Designing an antibody Fv against a Bacillus LytTR family protein

The target was a LytTR family DNA-binding domain-containing protein from Bacillus, possibly a single domain of it: MKKIYYHDILYIESVDKKSFLYTTDGVFLIKEKLFELEEHLEAHDYVRISKSMILNIDSIAAISPKTSGRFEASLTNEEKVMISRFYIQALKEKRRLRRK

The starting Fv, numbered sequentially along each chain, was: VH: QVQLPESGPRLVKPSETLSLTCSVSGESISSSSYAWTWIRQHPGKGLEWIGNIRGSGRTNYSPSLKTRLTISIDTSKNQFYLRLNSATAADTAVYYCARTLALPFPVRPIPVGFDVWGQGTTVTVSS VL: DIVMTQSPLSLPVTPGEPASISCRSSQSHGPFDVSWPLDWYLQKPGQSPQLLIYLIDSRASGVPDRFSGSGSGTYFTLKISRVEAEDVGVYYCMQNPQGLNTFGQGTKVEIK

The predicted pose of the binder on its target:
């Protein structure tokens, strides 16, 4: 029996009103909406990075600036995701608190 | 509007290579959003997935066929191909090509279903 | 390997009545209520298969609203609220775990 734990998830994405969990083992559907998942994941190392995405902070390998005040996160699986301007400060703050 | 006609020899002798072509019209085969797929159906049986190829040339193969199977793509001709070596009577089937519907991103396409199918071509493997 | 098991394999129906087909996956998942994406296809007599439902419960373009999908985990259902004569054919479920597409055995729906 295989279970999906918090550390298995790279990011969660909303596409066409469905929530998808991206893991090292594949992509799954989950019935919760991003706002419900965000609340559930508040105590864990996850952060909303756009209207459509919640990112596991532990999956970030690097962050680099891009145009228009946006940032790009390179993930541990070498995928790249964009961090929207509105969400970058929340990401920075949560990473800072976590490092303490 | 998008069409995926299959073509190739209808009779194949045992031990020879089964070769089919899928000609894509109404759409560019080079799009990174789609996976171009072969599926077959044995007489009186259900659907069996064979494998796929993306515009990049990346492939996924059914484990049961992997050792005999090659799927390739020619973006300049807007075609993709099936080669199945060492054919046997068990390879007699209707062969379909199909396209996955990919949701418009964000990070990577999610293959969500075969929304366009060819009409199918029957291949018989017999002596 | 993922095995997709459909039930029933043969379903005689009377037009106007509801019908239901189930699909069970051999894999199970963790404490979240997660599912692999699941499709439903119909192959009418003499035709290529056509997509009915994708992502468990999303109807494909042009599919009548009498078709609905539901389910989660390892158990999924296709329902036809009122069967019509044009709905005869073989219904297949399909999942795509890790890029490997696996079809169920099919359910033949025919008029009684």
């Amino acid at each position: 029996m295989k279970k999906i734990y918090y550390h298995d998830i790279l990011y969660i994405e909303s596409v066409d009103k469905k929530s998808f969990l991206y893991t090292t083992d594949g992509v799954f559907l989950i019935k919760e909406k991003l706002f419900e998942l965000e609340e559930h994941l508040e105590a864990h190392d996850y952060v909303r990075i756009s209207k459509s995405m919640i990112l596991n902070i532990d999956s970030i390998a690097a962050i680099s600036p891009k145009t228009s005040g946006r940032f790009e996160a390179s993930l541990t699986n070498e995928e790249k995701v964009m961090i929207s301007r509105f969400y970058i400060q929340a990401l920075k703050e949560k990473r800072r608190l976590r490092r303490k | 509007q998008v069409q995926l006609p299959e073509s190739g020899p209808r009779l194949v002798k045992p031990s020879e290579t089964l070769s089919l072509t899928c000609s894509v019209s109404g759409e560019s085969i080079s799009s990174s959003s789609y996976a171009w797929t072969w599926i077959r159906q044995h007489p009186g049986k259900g659907l069996e997935w064979i494998g796929n190829i993306r515009g990049s040339g990346r492939t996924n193969y059914s484990p049961s066929l992997k050792t005999r199977l090659t799927i390739s793509i020619d973006t300049s001709k807007n075609q993709f191909y099936l080669r199945l070596n060492s054919a046997t009577a068990a390879d007699t089937a209707v062969y379909y090509c199909a396209r996955t519907l990919a949701l418009p991103f964000p990070v990577r396409p999610i293959p969500v279903g075969f929304d366009v199918w060819g009409q199918g071509t029957t291949v018989t493997v017999s002596s | 390997d993922i095995v997709m098991t459909q039930s029933p394999l043969s379903l005689p129906v009377t037009p106007g009545e509801p019908a239901s087909i189930s699909c069970r996956s051999s894999q199970s998942h963790g404490p979240f209520d997660v599912s692999w994406p699941l499709d439903w296809y119909l192959q009418k007599p003499g035709q290529s298969p056509q997509l009915l439902i994708y992502l468990i419960d999303s109807r494909a373009s042009g599919v009548p609203d009498r078709f609905s999908g539901s389910g989660s985990g390892t158990y999924f259902t296709l329902k036809i609220s009122r069967v019509e004569a044009e709905d005869v054919g073989v219904y297949y479920c399909m999942q795509n775990p890790q890029g490997l597409n696996t079809f169920g055995q099919g359910t033949k729906v025919e008029i009684k």

All structures and outcomes here were computational predictions, and none came from an assay.

The first mutant carried VL Leu55→Phe, in CDR-L2, and owing to it the modelled complex weakened. The leucine had rested against target Lys18, Phe20 and Leu29. With phenylalanine no reliable pose emerged, so a poor fit of the rigid ring was only an inference.

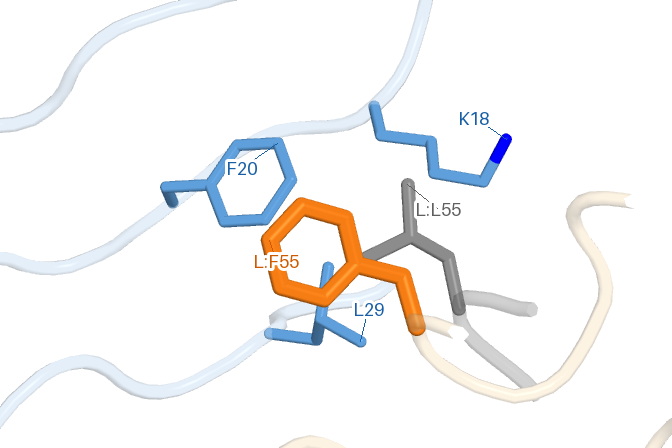
VL Leu55→Phe beside target Lys18, Phe20 and Leu29, with the old side chain gray, the new one orange and target residues blue. The close-ups each come from a single predicted structure, whose polar contacts are dashed; a bond that most other predictions lack is treated as absent in the text.

VH Arg108→Leu, in CDR-H3, was paired with VL Leu55→Trp. In simulations, this mutant was predicted to bind less favorably than the current lead, still the starting Fv. The arginine had lain against target Tyr22 and formed a salt bridge with Glu79, which leucine cannot do. The mutant could not be placed confidently, and either mutation might have been responsible.

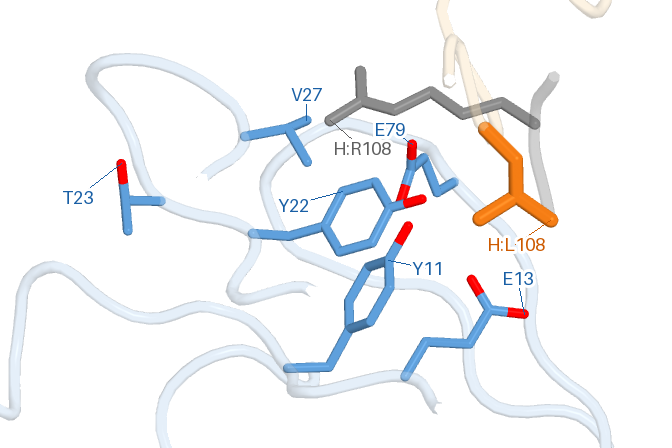
VH Arg108→Leu near target Tyr22 and Glu79.

The mutant combining VH Pro106→Ser with VL Gln98→Asn was predicted to bind about as well as the current lead. Proline had leaned on target Glu13, which serine only grazed, though the neighboring VH Val107 gained a backbone hydrogen bond to it. Both amides at VL 98 merely brushed target Asp25. Neither mutation was kept.

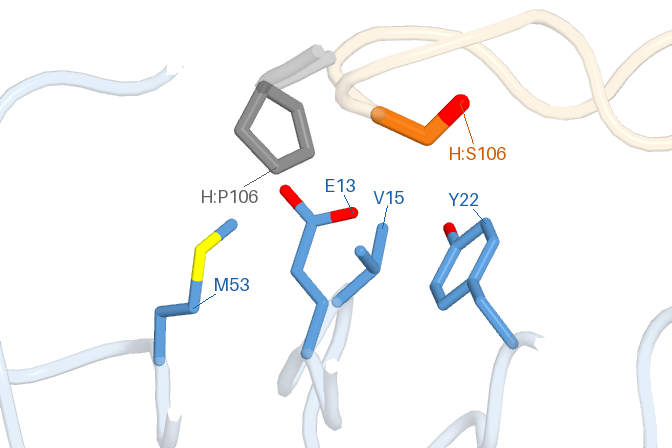
VH Pro106→Ser near target Glu13, Val15 and Tyr22.

With VL Ser35→Thr, in CDR-L1, predicted affinity sank below the current lead's. Serine had shared a backbone hydrogen bond with target Leu29. Threonine could in principle do the same, but no dependable pose was found, leaving the loss unexplained.

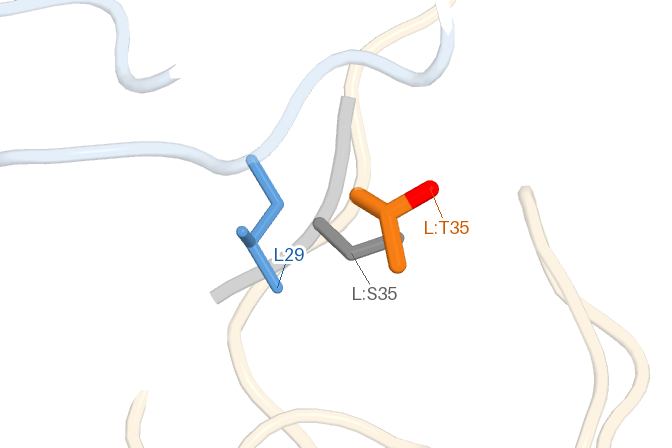
VL Ser35→Thr beside target Leu29.

Owing to VL Val34→Ala, the modelled complex strengthened. Valine had pressed on target Phe28 and Ile30, whereas alanine touched that surface lightly. Elsewhere, VL Pro31 reached target Tyr6 and VL Ser58 hydrogen-bonded to target Lys18, while VL Asp33 lost its packing on target Lys31. The smaller side chain may have let the loop settle differently. This mutant became the current lead.

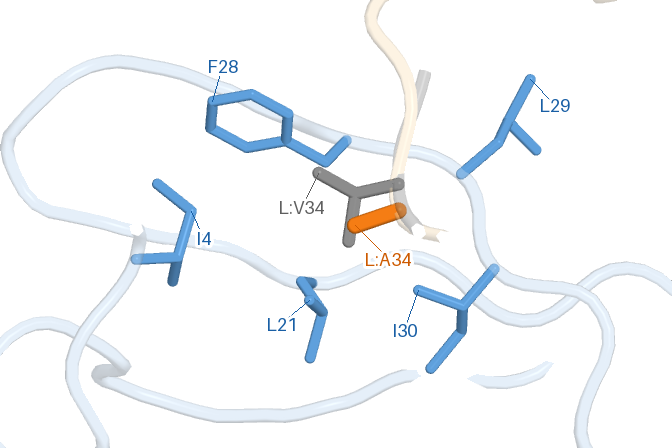
VL Val34→Ala near target Leu21, Phe28, Leu29 and Ile30.

VL Ser35→Thr was then tried on this background, and in simulations it was computed to bind as favorably as the current lead. The backbone bond to target Leu29 survived, and VL Phe32 picked up target Glu32. Although not adopted here, the mutation showed that an outcome could depend on the neighboring residues.

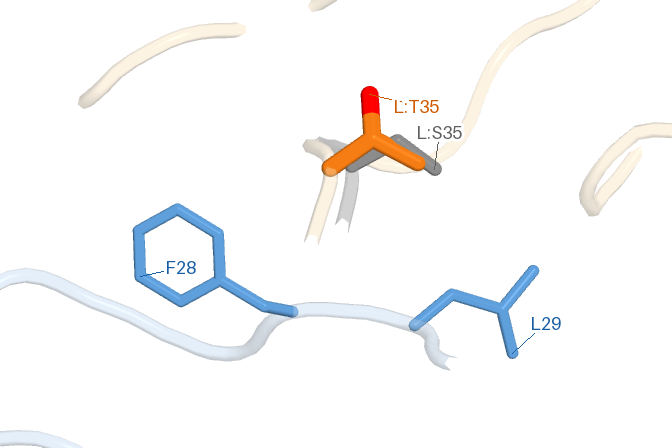
VL Ser35→Thr beside target Phe28 and Leu29.

The VL Ser58→Asp mutant was expected to bind about as well as the current lead. A hydrogen bond to target Lys18 became a salt bridge, while VH Ile110 lost touch with target Val27. Charged groups give up favorable hydration when they pair, which may explain why the bridge brought no net gain.

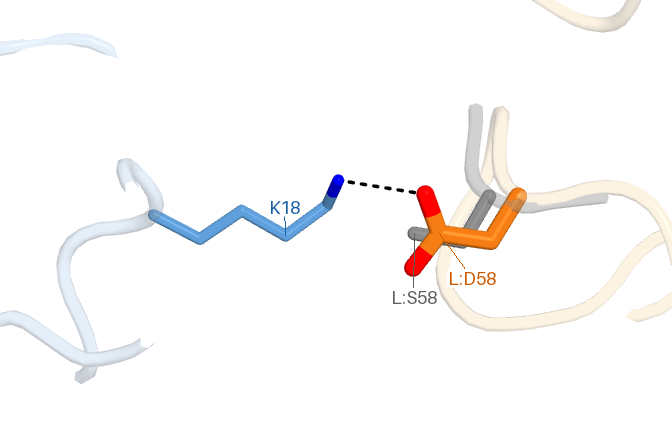
VL Ser58→Asp beside target Lys18.

With VL Leu55→Ile, predicted affinity fell far below the current lead's. No trustworthy pose remained to compare with leucine's packing on target Lys18, Phe20 and Leu29. Isoleucine is the same size but branches nearer the backbone. Together with the aromatic replacements, this suggested that leucine's particular shape mattered.

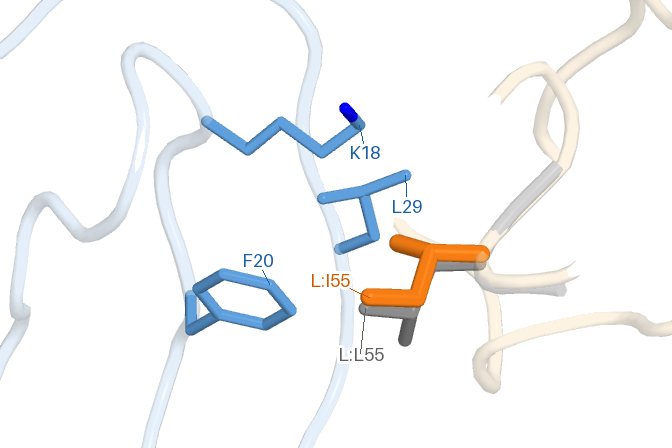
VL Leu55→Ile near target Lys18, Phe20 and Leu29.

Owing to VL His29→Tyr together with VL Ser35→Thr, the modelled complex strengthened. Histidine had only skimmed target Lys3 and Ile4, but tyrosine lay against Lys2, Ile4 and Phe28. VL Ser28 and Gly30 gained backbone hydrogen bonds to target Lys2, and VL Gln27 packed against it. Threonine kept the bond to target Leu29 and had been neutral alone on this background, so tyrosine probably supplied the gain. Both mutations entered the current lead.

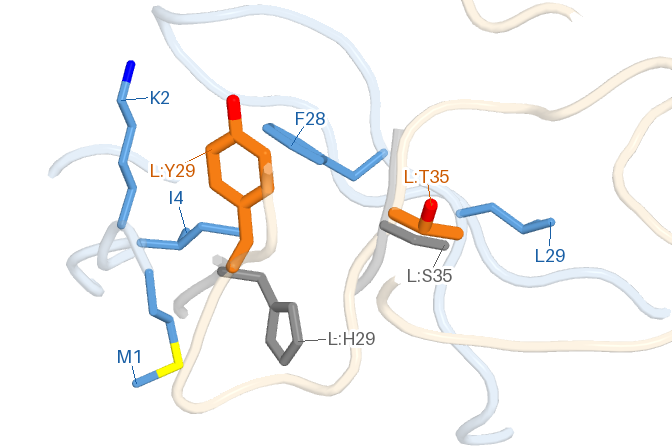
VL His29→Tyr and Ser35→Thr with target Lys2, Ile4, Phe28 and Leu29.

In simulations, the VH Ile110→Leu mutant was predicted to bind more favorably than the current lead. This CDR-H3 side chain stayed on target Val27 but exchanged Tyr22 for Phe20. VH Val107 also gained target Val81, and VL Trp36 gained target Asp25. Moving the branch outward apparently suited this hydrophobic patch, and the mutation was carried forward.

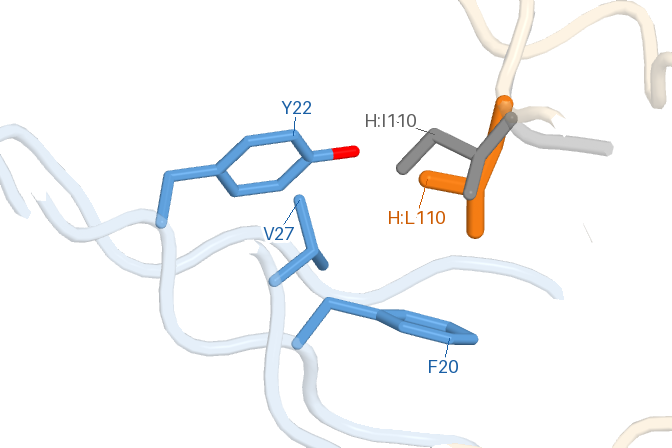
VH Ile110→Leu among target Phe20, Tyr22 and Val27.

The VL Phe32→Ile mutant was predicted to bind far less avidly than the current lead. The CDR-L1 ring had nestled among target Tyr6, Ile9, Leu21 and Leu37, whereas isoleucine reached only Tyr6. The backbone bond from VL Gly30 to target Ile4 also disappeared. The shorter side chain seemed unable to fill this hydrophobic site and anchor the loop.

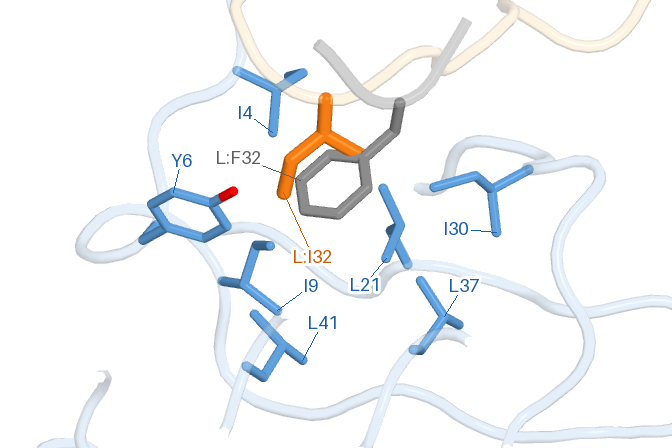
VL Phe32→Ile near target Tyr6, Ile9, Leu21 and Leu37.

With VL Gly30→Ser and VL Ile56→Asp, predicted affinity stayed level with the current lead's. Serine preserved the backbone bonds to target Lys2 and Ile4 and added contact with Met1. Aspartate lay against target Leu29, as isoleucine had. The pair was tolerated, though opposing effects could have canceled, and neither was retained.

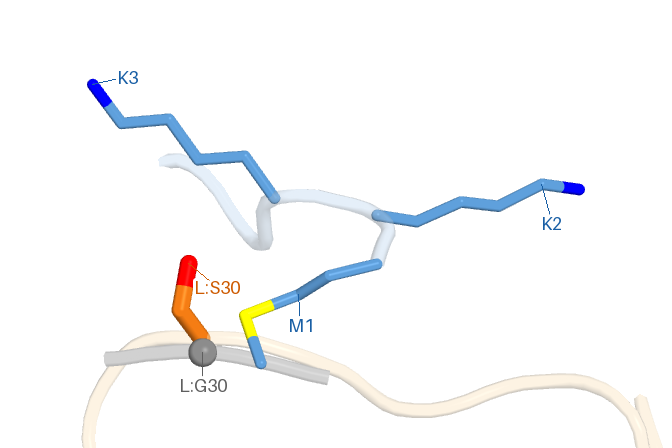
VL Gly30→Ser beside target Met1, Lys2 and Lys3.

Owing to VH Val107→Ile with VL Trp36→Leu, the modelled complex weakened. Valine had sat on target Glu79 and Val81, while isoleucine just grazed Tyr11, Glu13 and Tyr22. Tryptophan's broad ring had covered target Asp25 through Phe28, of which leucine retained only Phe28. Both sites lost packing, so neither mutation could be singled out.

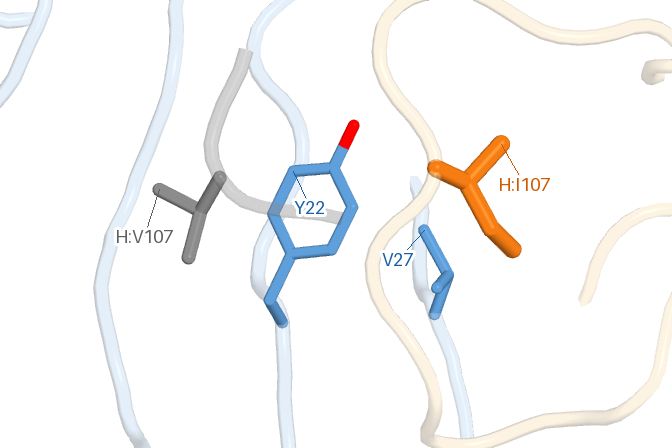
VH Val107→Ile near target Tyr22 and Val27, with the old binder laid onto the new pose.

In simulations, the VL Gln27→Tyr mutant was computed to bind far less favorably than the current lead. Glutamine had rested on target Lys2, which tyrosine scarcely met, and VL Gly30 lost its backbone bond to that lysine. The bulky ring may have disturbed the pairing of CDR-L1 with the target's N-terminal segment.

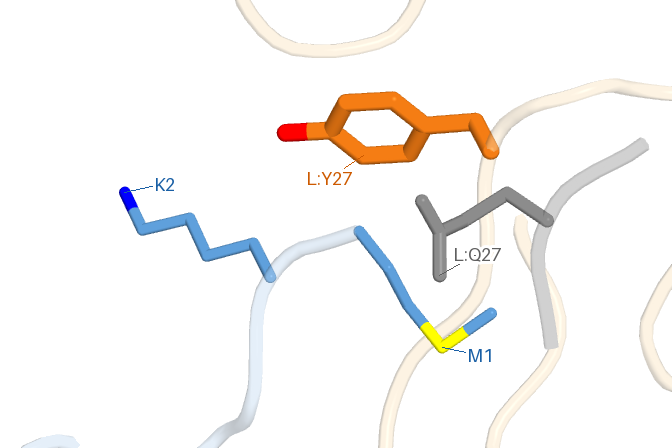
VL Gln27→Tyr beside target Met1 and Lys2.

The mutant with VH Phe105→Gly and VH Pro106→Ser was expected to bind less avidly than the current lead. Phenylalanine had covered target Val15 and Phe20, packing that glycine could not supply. Serine's new hydrogen bonds to target Glu13 evidently did not compensate. Since serine had been tolerated in an earlier pair, the missing ring was the likelier cause, although neither mutation was tested alone.

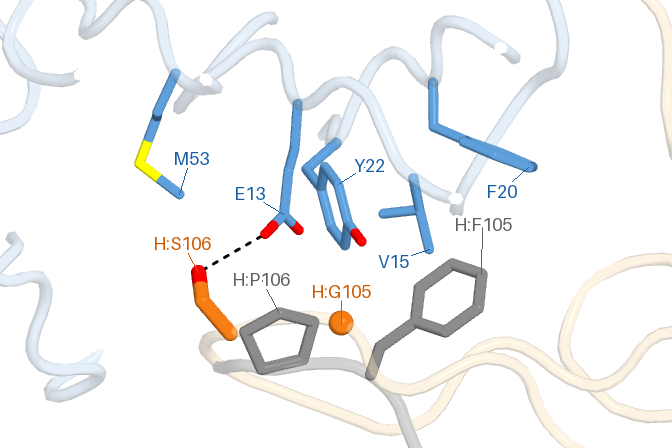
VH Phe105→Gly and Pro106→Ser near target Glu13, Val15 and Phe20.

With VL Ser28→Trp, predicted affinity dropped far below the current lead's. Tryptophan spread over target Lys2, Ile4, Asp25 and Phe28, but serine's backbone bond to Lys2 was gone, and VL Trp36 left target Val27. The added surface apparently came at the cost of the loop's alignment.

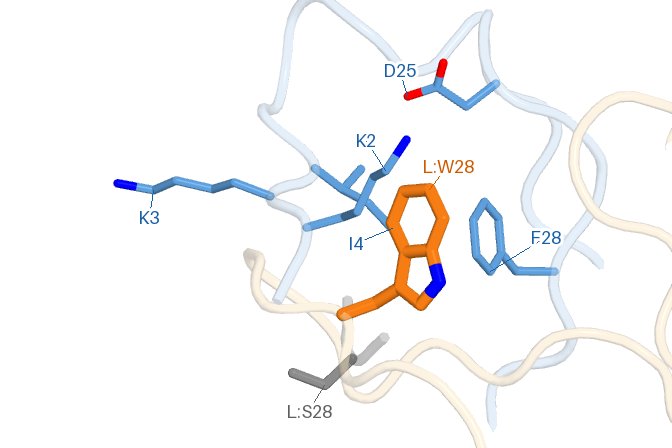
VL Ser28→Trp near target Lys2, Ile4, Asp25 and Phe28, with the old binder laid onto the new pose.

Owing to VL Tyr29→Trp, the modelled complex weakened greatly. The larger ring lay on target Met1 and Lys2, abandoning Ile4 and Phe28, and VL Trp36 lost target Asp25 and Val27. Tyrosine seemed to fit a site that histidine underfilled and tryptophan could not occupy.

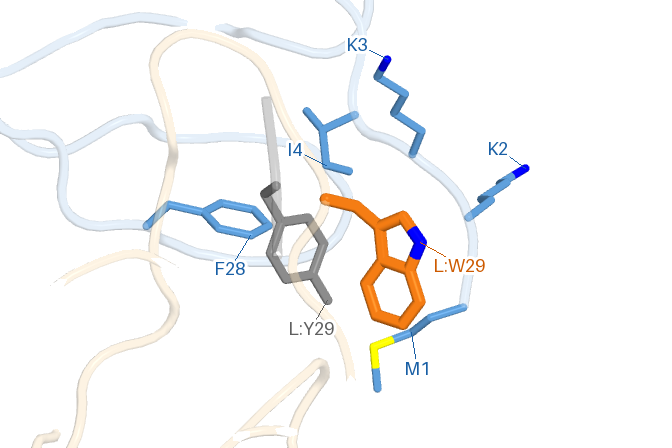
VL Tyr29→Trp near target Met1, Lys2, Ile4 and Phe28.

The best design overall carried VL His29→Tyr, Val34→Ala and Ser35→Thr with VH Ile110→Leu. It was predicted to bind far better than the starting Fv, with moderate confidence in its interface.

Its sequence was: VH: QVQLPESGPRLVKPSETLSLTCSVSGESISSSSYAWTWIRQHPGKGLEWIGNIRGSGRTNYSPSLKTRLTISIDTSKNQFYLRLNSATAADTAVYYCARTLALPFPVRPLPVGFDVWGQGTTVTVSS VL: DIVMTQSPLSLPVTPGEPASISCRSSQSYGPFDATWPLDWYLQKPGQSPQLLIYLIDSRASGVPDRFSGSGSGTYFTLKISRVEAEDVGVYYCMQNPQGLNTFGQGTKVEIK

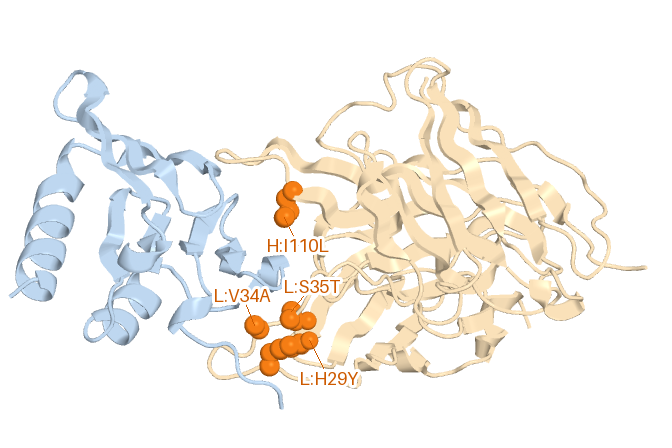
The final complex, with the target pale blue, the binder pale orange and the side chains that differ from the start as orange spheres.

For this target, the predictions favored a CDR-L1 that paired its backbone with target Lys2, Ile4 and Leu29. Within that loop, they favored VL Tyr29 against target Ile4 and Phe28, VL Phe32 among target Tyr6, Ile9, Leu21 and Leu37, and a small residue at VL 34. VL Trp36 covered target Asp25 through Phe28. Around target Phe20, leucine was preferred at both VL 55 and VH 110.

The favored design also kept VH Phe105 on target Val15 and Phe20 and VH Val107 on target Val81, with salt bridges from VH Arg108 to target Glu79 and from VL Asp57 to target Lys18. These VH residues and VL Trp36 were changed only in paired mutations, and VL Asp57 never, so their individual importance was less certain.

The predictions argued against large aromatics at VL 27 and 28, tryptophan at VL 29, isoleucine at VL 32, and aromatics or isoleucine at VL 55. Side chains that fitted their sites and preserved the backbone pairing fared better than added bulk or an extra salt bridge.